Client: The target is a DUF406 family protein from Tolumonas.
Target sequence: MTTVDHMEEVCEACGCVAEVGTIIRDGDDLVMIPVEGDNEEDARARQERYIAVAKEACPDVLVSSELQTVEDGVVLNTTLQFTCTAEKMIFEMRARFVR
Starting nanobody sequence: EVQLLESGGGLVQAGDSLRLSCAASGRTYYVFVMGWFRQAPGKEREFVAAIYRVIDRTYYADSVKGRFTISRDNAKNTVYLQMNSLKPEDTAIYYCAAQDGTLSGSSSDPSSYNYWGQGTQVTVSS

The two are predicted to dock like this:
Amino acid sequence: MTTVDHMEEVCEACGCVAEVGTIIRDGDDLVMIPVEGDNEEDARARQERYIAVAKEACPDVLVSSELQTVEDGVVLNTTLQFTCTAEKMIFEMRARFVR
Amino acid sequence: EVQLLESGGGLVQAGDSLRLSCAASGRTYYVFVMGWFRQAPGKEREFVAAIYRVIDRTYYADSVKGRFTISRDNAKNTVYLQMNSLKPEDTAIYYCAAQDGTLSGSSSDPSSYNYWGQGTQVTVSS
């Protein structure tokens, strides 16, 4: 198993009181969402709803985007980088309502 | 549906270099991660390297770190694996793989990949 060593400190800010939220594997800190829209404005509005939920779970979440034009609109490929697995899990539970 | 086509395999001597290519076509705009796996006869498929589309992140298996480099050309929807200082134990069929959408596993887990190429043979003789 290959892991990325991106741990400088145990994550204490994310509610990982029992140290459960340690990032262990590559991708444990990421959520990758292809946000579809009729146009860029529509896709970004949908993305903002995901970002709002993500910031509630993790104020320091990092957002990266890549816009792709497709035949029927656009896809705004979104990557959210969380600080620990616990924040990612909280986001995933809450994001069910953004769909 | 994404189609992946590997190329660049062959027979080389230990110590040589070889560059593999993987061209993606179809619904490539949903692809977030591309990677390379390899399978030697009688062994399970093992992770080699992966690269993310949107963020600047790469991963390598410990056995290839420092010798192999994964890279991508977004305009061509192509990823490359530069393999330097090849050893006989690098002999395998090399597979390109791709993931669409959110990872719940890791980039090194083959069960996390939705699309696979047909493979290209790399043979390294002593």
Every structure and every change in binding discussed here is predicted by computation, not measured.
Does T102S strengthen how the binder holds onto the target?

Consultant: No, predicted binding stays roughly where it is, so the starting design remains the baseline. Counting straight along the chain, T102 sits in CDR3, where its backbone hydrogen-bonds to the backbone of the target's M32. In the model of S102 that bond is no longer steady. Serine and threonine are both small and polar, which may be why the swap costs so little.

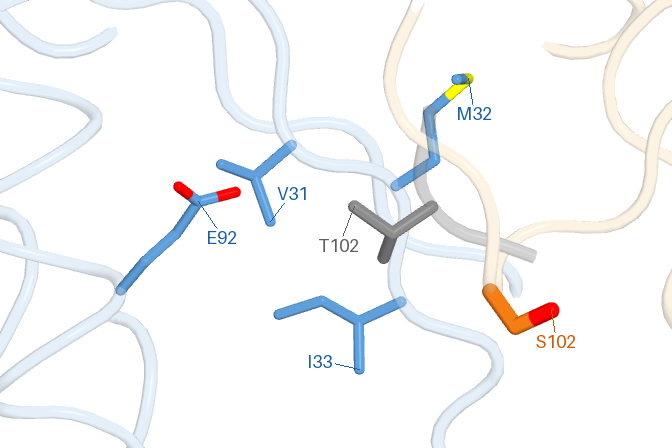
T102S in the binder, with the old side chain in gray, the new one in orange and the target's V31, M32, I33 and E92 in blue. These views use one predicted model apiece and draw its polar contacts as dashes; the description keeps to bonds found in a majority of the models.

Client: Next is a step with four mutations: Y30F, F32L, Y52F and S108R. How would they change the interaction with the target?

Consultant: They would weaken it severely, by prediction, and none is kept. In the baseline, Y30 (CDR1) lies against the target's P34, E36 and V75 and hydrogen-bonds to E36. F32, also in CDR1, covers M32, I33, P34 and N77, while Y52 in CDR2 rests on L30 and M32. S108 in CDR3 has no steady partner. The variant has no trustworthy modelled position, so its new contacts can't be read. Losing F32's aromatic ring may hurt, but the step can't separate the four.

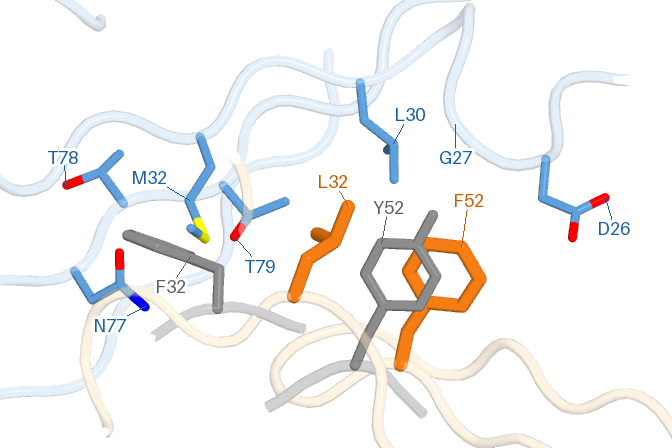
F32L and Y52F in the binder, near the target's D26, G27, L30, M32, N77, T78 and T79.

Client: If you can, please tell me: with the G101Y variant, does the binder become less sticky toward the target?

Consultant: No, it is predicted to become stickier, a plain gain, and Y101 joins the baseline. G101, in CDR3, only grazes the target's M32 and P34. Y101 settles firmly against P34, and in CDR2 the binder's R53 picks up a hydrogen bond to the target's Q68. A likely reason is that tyrosine offers an aromatic surface to the proline, where glycine has no side chain to offer.

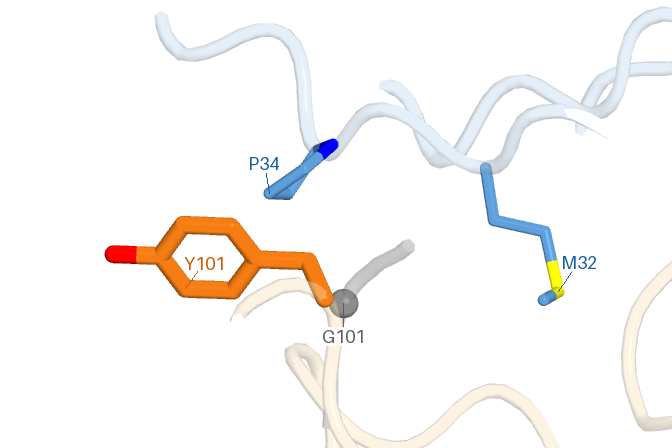
G101Y in the binder, beside the target's M32 and P34.

Client: Does Y30F, this time alone, compromise binding relative to the baseline?

Consultant: Yes, it is expected to compromise it plainly, so Y30 stays. F30 still rests on the target's P34 but loses both the packing and the hydrogen bond to E36. Elsewhere in the binder, F32 lets go of I33 and P34, and Y52 loses a hydrogen bond to D26. Phenylalanine is tyrosine without the hydroxyl, so the missing polar link to E36 probably accounts for part of the drop.

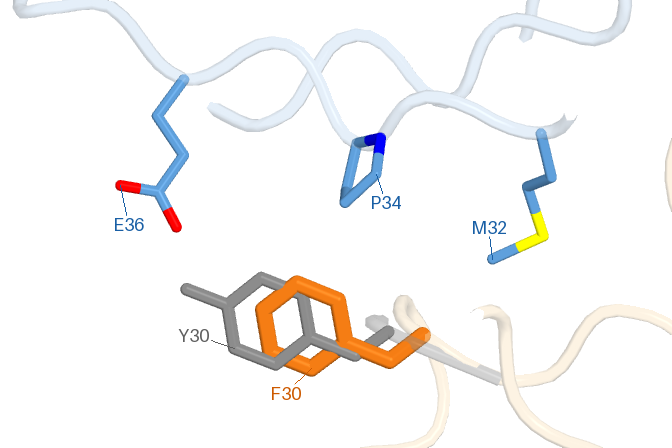
Y30F in the binder, near the target's M32, P34 and E36.

Client: Is the interaction with the target likely to be reinforced by S107Y?

Consultant: No, it is likely undermined, and the predicted loss is large. The baseline keeps S107. This CDR3 serine makes two kinds of hydrogen bond to the target's D26, one of them backbone to backbone. Y107 merely leans on D26, and the binder's Y52 loses its own hydrogen bond there. The bulk of tyrosine may not suit a spot where a small polar residue sits.

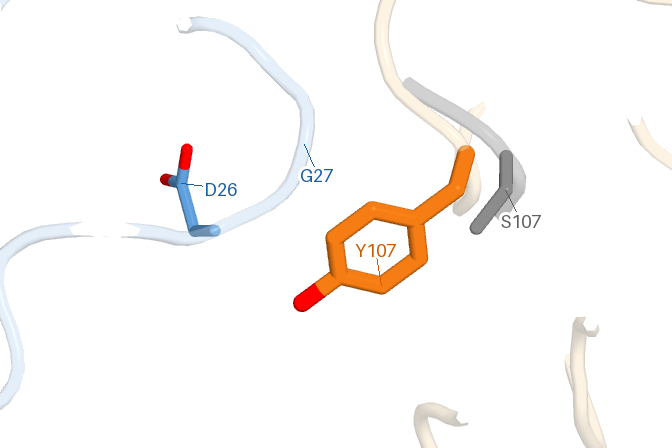
S107Y in the binder, near the target's D26 and G27.

Client: Say we engineered R57N into the binder. Gain, loss, or no real change in binding?

Consultant: Loss, and a large one by prediction, so R57 remains. In CDR2, R57 forms salt bridges with the target's D26 and D29 and also lies against L30. The model gives no reliable placement for N57. Asparagine is shorter and uncharged, so it cannot form salt bridges with those two acids, which is the likeliest reason for the drop.

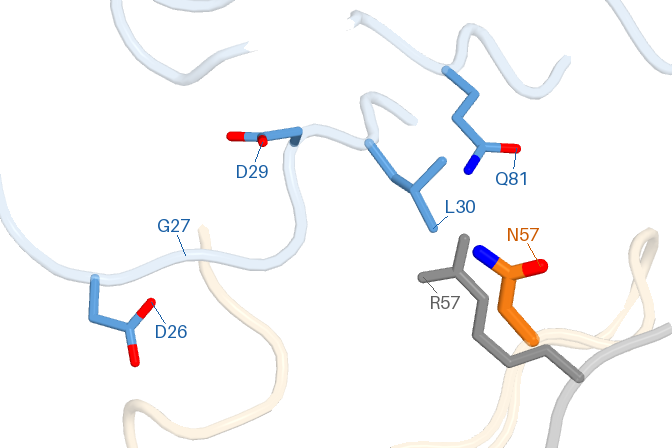
R57N in the binder, near the target's D26, G27, D29, L30 and Q81.

Client: Back to position 101, where the baseline now has tyrosine. Does Y101R strengthen how the binder holds onto the target?

Consultant: No, predicted binding gets plainly weaker, and Y101 is retained. The tyrosine packs against the target's P34, whereas R101 finds no steady partner. Proline is nonpolar and gives arginine's charge nothing to pair with, which would fit the loss.

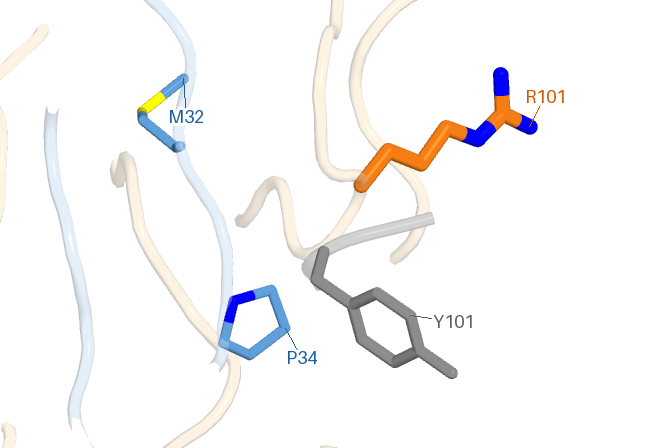
Y101R in the binder, beside the target's M32 and P34.

Client: Now four together: Y29W, Y59L, S107D and S108G. How would they change the interaction with the target?

Consultant: They likely wouldn't change it, so the baseline stands. In CDR1, W29 gives up the target's Q68 but keeps V70, V75 and a backbone hydrogen bond to N77. In CDR2, L59 rests on D26 just as Y59 does. In CDR3, D107 loses both kinds of hydrogen bond to D26 and only brushes it, and G108 loses a faint touch on R25. The binder's Y30 also moves off E36, and F32 off I33. So many lost contacts would suggest weaker binding, and the model doesn't show why the prediction holds level.

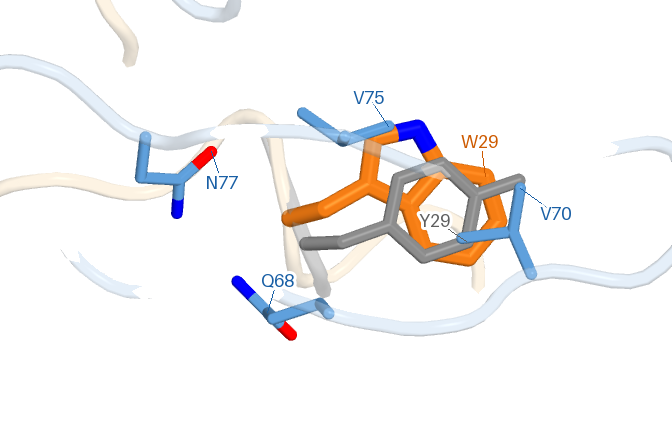
Y29W in the binder, from the four-mutation variant, near the target's Q68, V70, V75 and N77.

Client: If you can, please tell me: with the Y29W variant on its own, does the binder become less sticky toward the target?

Consultant: No, it is predicted to be equally sticky, and Y29 stays in place. W29 again leaves the target's Q68 while holding V70, V75 and the backbone hydrogen bond to N77. Y30 and F32 slip from E36 and I33 as before, while the binder's R57 gains a hydrogen bond to the backbone of D26. Both residues are large and aromatic, so either can probably cover the two valines.

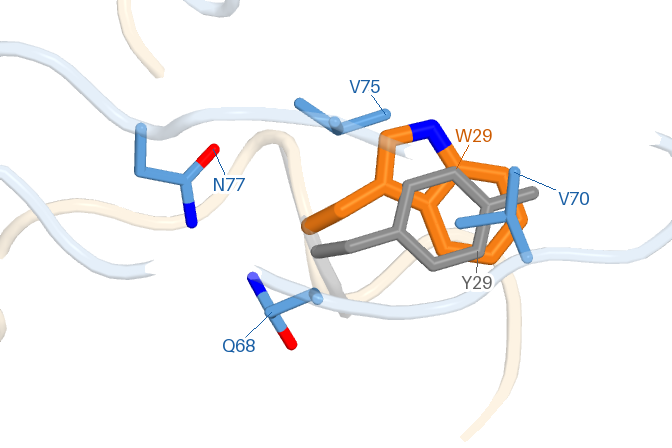
Y29W alone in the binder, near the target's Q68, V70, V75 and N77.

Client: Does the combination of Y30F, R53W, I55V and R57I compromise binding relative to the baseline?

Consultant: Yes, it is predicted to compromise it badly, and all four are dropped. Y30 brings its hydrogen bond to the target's E36. The other three sit in CDR2: R53 pairs with E66 and hydrogen-bonds to Q68, I55 packs against L30 and T79, and R57 bridges D26 and D29. The variant can't be placed with confidence. Removing two positive charges that face acidic residues probably hurts, though the share of R53W or I55V is unknown.

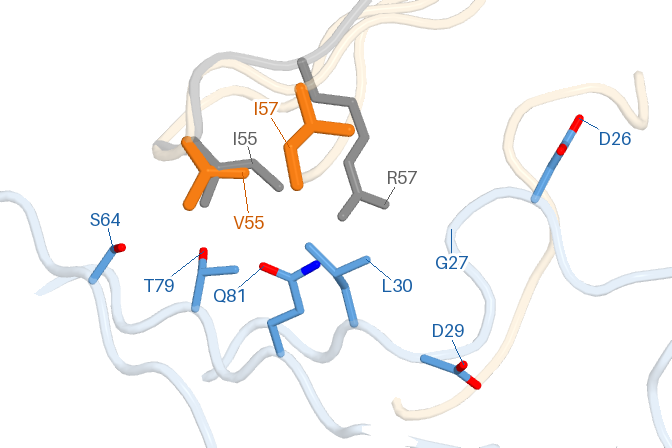
I55V and R57I in the binder, near the target's D26, G27, D29, L30, S64, T79 and Q81.

Client: The next step rewrites a stretch of CDR3: D100L, Y101G, T102S and L103W. Is the interaction with the target likely to be reinforced?

Consultant: Yes, likely reinforced, by a plain margin, and all four enter the baseline. D100, T102 and L103 had no steady contact with the target. Now L100 grazes M32, S102 hydrogen-bonds backbone to backbone with M32, and W103 packs against V31, I33, Y50, E92 and A95, with a backbone hydrogen bond to K88. G101 gives up the firm contact with P34 that Y101 had. In CDR2, R53 now packs on E66 and V54 on N77. Tryptophan's large aromatic surface is the most visible addition, but this step alone can't assign it the credit.

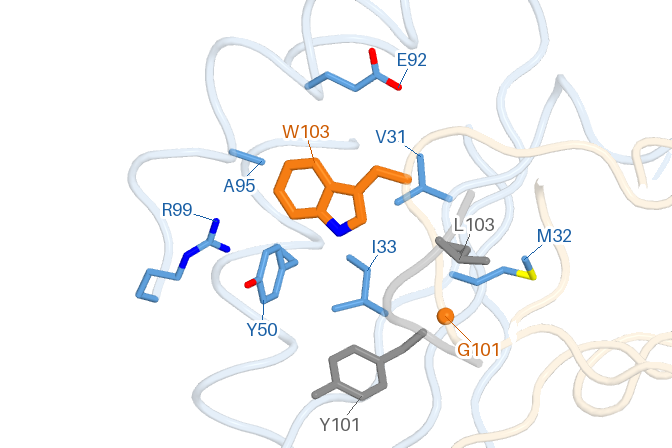
L103W and Y101G, with the old binder laid onto the new pose, near the target's V31, M32, I33, Y50, E92, A95 and R99.

Client: From that new baseline, say we engineered Y30A, L100V, G101V and S104T into the binder. Gain, loss, or no real change in binding?

Consultant: Loss, predicted to be large, so none is adopted. A30 has no steady contact, where Y30 packed on the target's P34, E36 and V75 and hydrogen-bonded to E36. In CDR3, V100 and V101 lose their predecessors' faint touches, and T104 brushes K88 but no longer E92. W103 also comes away from Y50. Alanine has neither ring nor hydroxyl, so Y30A is a plausible contributor, but the four aren't separated.

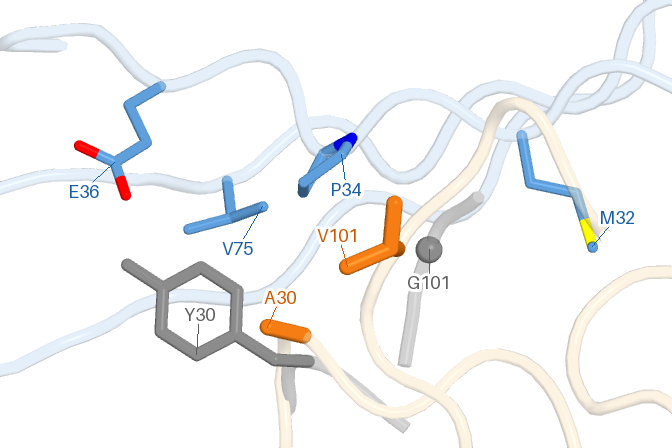
Y30A and G101V in the binder, near the target's M32, P34, E36 and V75.

Client: Does the set Y30H, V54I, S106V and S108D strengthen how the binder holds onto the target?

Consultant: No, binding is predicted to get much weaker, and the baseline is unchanged. H30 keeps the target's P34 and the hydrogen bond to E36 but no longer packs on E36 or V75. In CDR2, I54 trades S65 and T79 for E66 while holding S64 and N77. In CDR3, V106 still only brushes the target, and D108 gains a salt bridge with R25. These mixed changes don't explain so large a drop.

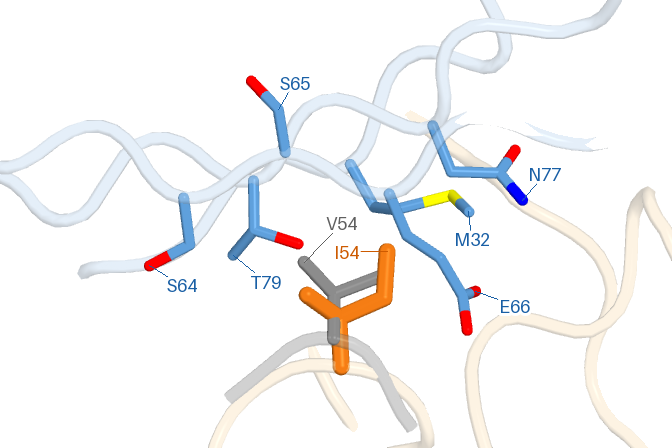
V54I in the binder, near the target's M32, S64, S65, E66, N77 and T79.

Client: How would F32V, Y59F, G105L and S108T together change the interaction with the target?

Consultant: They would weaken it sharply, according to the prediction, so all four are left out. F32 is the best connected of these positions, packing against the target's M32, I33, P34 and N77. Y59 rests on D26, while G105 and S108 only skim the loop around D26 to D28. The variant's pose is too uncertain to compare. Valine is smaller and not aromatic, so F32V may well matter, but it isn't isolated here.

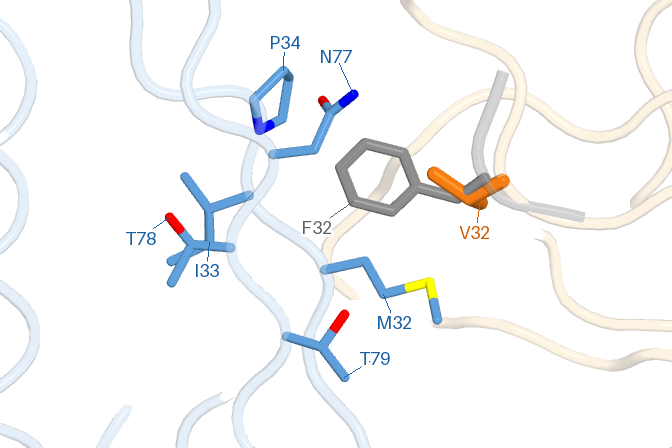
F32V in the binder, near the target's M32, I33, P34, N77, T78 and T79.

Client: If you can, please tell me: with the W103L variant, does the binder become less sticky toward the target?

Consultant: Yes, far less sticky by prediction, and W103 stays. L103 holds only the target's E92. Gone are V31, I33, Y50 and A95, along with the backbone hydrogen bond to K88. Leucine is nonpolar too, but it is smaller and has no aromatic ring, so it probably can't cover the same surface. As a single mutation, this shows the baseline's reliance on W103.

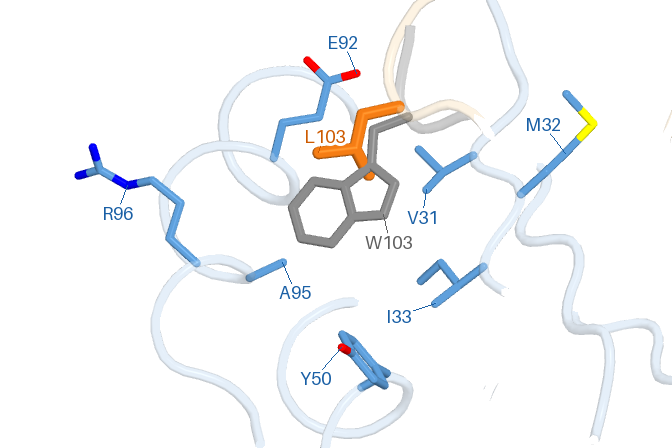
W103L in the binder, near the target's V31, M32, I33, Y50, E92, A95 and R96.

Client: Does F32I compromise binding relative to the baseline?

Consultant: Yes, it is predicted to compromise it heavily, so F32 is kept. I32 holds the target's M32 but loses I33, P34 and N77. Contacts fade elsewhere too: W103 loses its backbone hydrogen bond to K88, and S107 its backbone pairing with D26. New backbone hydrogen bonds from Y29 to Q68 and from S108 to D26 don't make up for it. Isoleucine is just as greasy, which suggests that the flat aromatic ring is what counts.

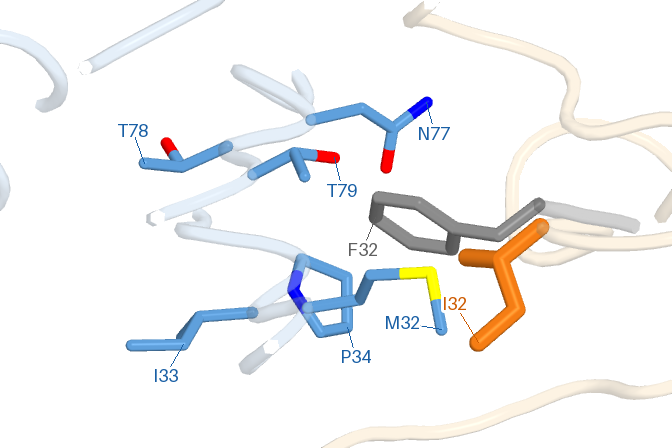
F32I in the binder, near the target's M32, I33, P34, N77, T78 and T79.

Client: Is the interaction with the target likely to be reinforced by I55Y, R57N, S102R and W103F together?

Consultant: No, likely undermined, and by a wide margin, so the baseline holds. Y55 keeps the target's L30 but drops T79. N57 also keeps L30 but loses the salt bridge with D29 and the hydrogen bond to Q81. R102 retains the backbone pairing with M32. F103 only grazes E92, far short of what W103 covers. The lost charge at 57 and the smaller ring at 103 both fit a weaker hold, though their shares can't be divided.

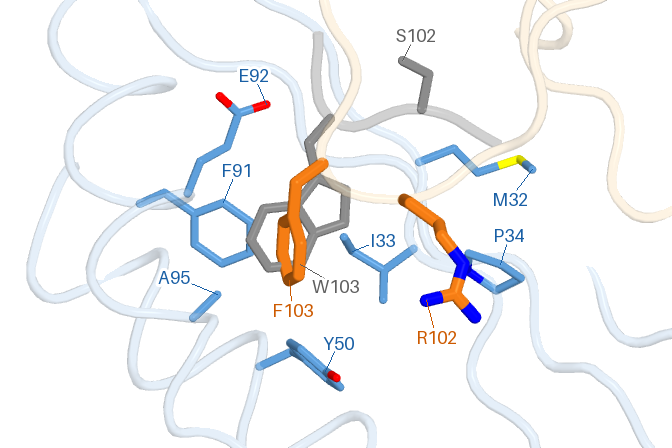
W103F and S102R in the binder, near the target's M32, I33, P34, Y50, F91, E92 and A95.

Client: Say we engineered Y52R, I55L, S104A and S107T into the binder. Gain, loss, or no real change in binding?

Consultant: Loss, again predicted to be large, and none is carried forward. In CDR2, Y52 rests on the target's L30 and M32, and I55 on L30 and T79. In CDR3, S104 skims K88 and E92, and S107 pairs with D26 through the backbone. No dependable pose emerges for the variant. Putting arginine's charge against nonpolar L30 and M32 is a plausible problem, but the step doesn't isolate it.

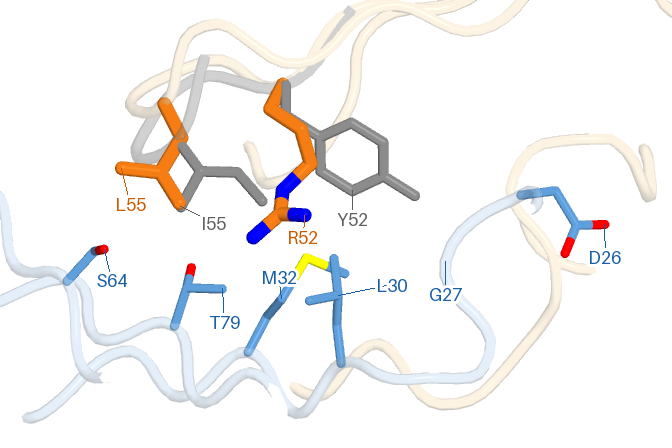
Y52R and I55L, with the variant laid onto the earlier design's pose, near the target's D26, G27, L30, M32, S64 and T79.

Client: Which design comes out on top, and what does this target want from a binder?

Consultant: The best is the baseline set by the CDR3 rewrite. It differs from the start by D100L, T102S and L103W, with glycine back at 101. It is predicted to bind far better than the start, though its modelled interface deserves only moderate confidence.
Final nanobody sequence: EVQLLESGGGLVQAGDSLRLSCAASGRTYYVFVMGWFRQAPGKEREFVAAIYRVIDRTYYADSVKGRFTISRDNAKNTVYLQMNSLKPEDTAIYYCAAQLGSWSGSSSDPSSYNYWGQGTQVTVSS

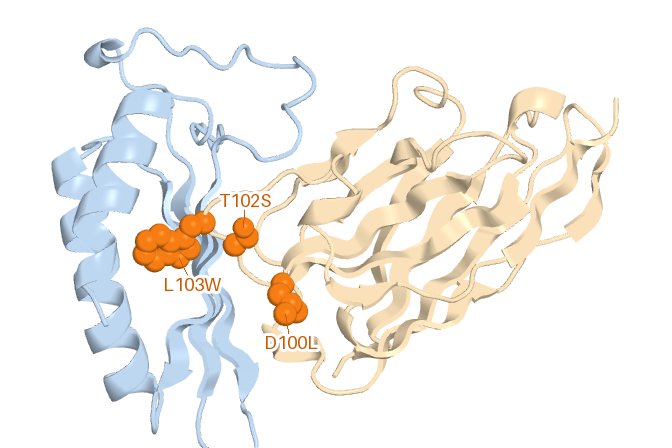
The whole final complex, with the target in pale blue, the binder in pale orange and the side chains that differ from the start as orange spheres.

Consultant: The predictions favor large aromatic side chains at three binder positions. W103 covers the target's V31, I33, Y50, E92 and A95, and leucine alone is a poor substitute. F32 covers M32, I33, P34 and N77; isoleucine alone fails there, and leucine and valine appear only in losing groups. Y30 needs its hydroxyl as well as its ring, since phenylalanine alone costs binding near E36. Position 29 is more forgiving, accepting tyrosine or tryptophan.

They also favor a positive charge at R57, facing the acidic D26 and D29, because asparagine alone brings a large loss. At 107, serine beside D26 is the safe choice: tyrosine alone does badly, while aspartate passes within a neutral group. Position 101 depends on its surroundings. Tyrosine beats glycine and arginine in the earlier loop, but the best design has glycine beside W103. Serine and threonine look interchangeable at 102, at least in the starting design.

Y52, R53, V54 and I55 all touch the target, but they change only in groups, so their individual worth is unsettled. What to avoid, on these predictions, is trimming the aromatics at 30, 32 and 103, neutralizing R57, or placing a bulky ring at 107.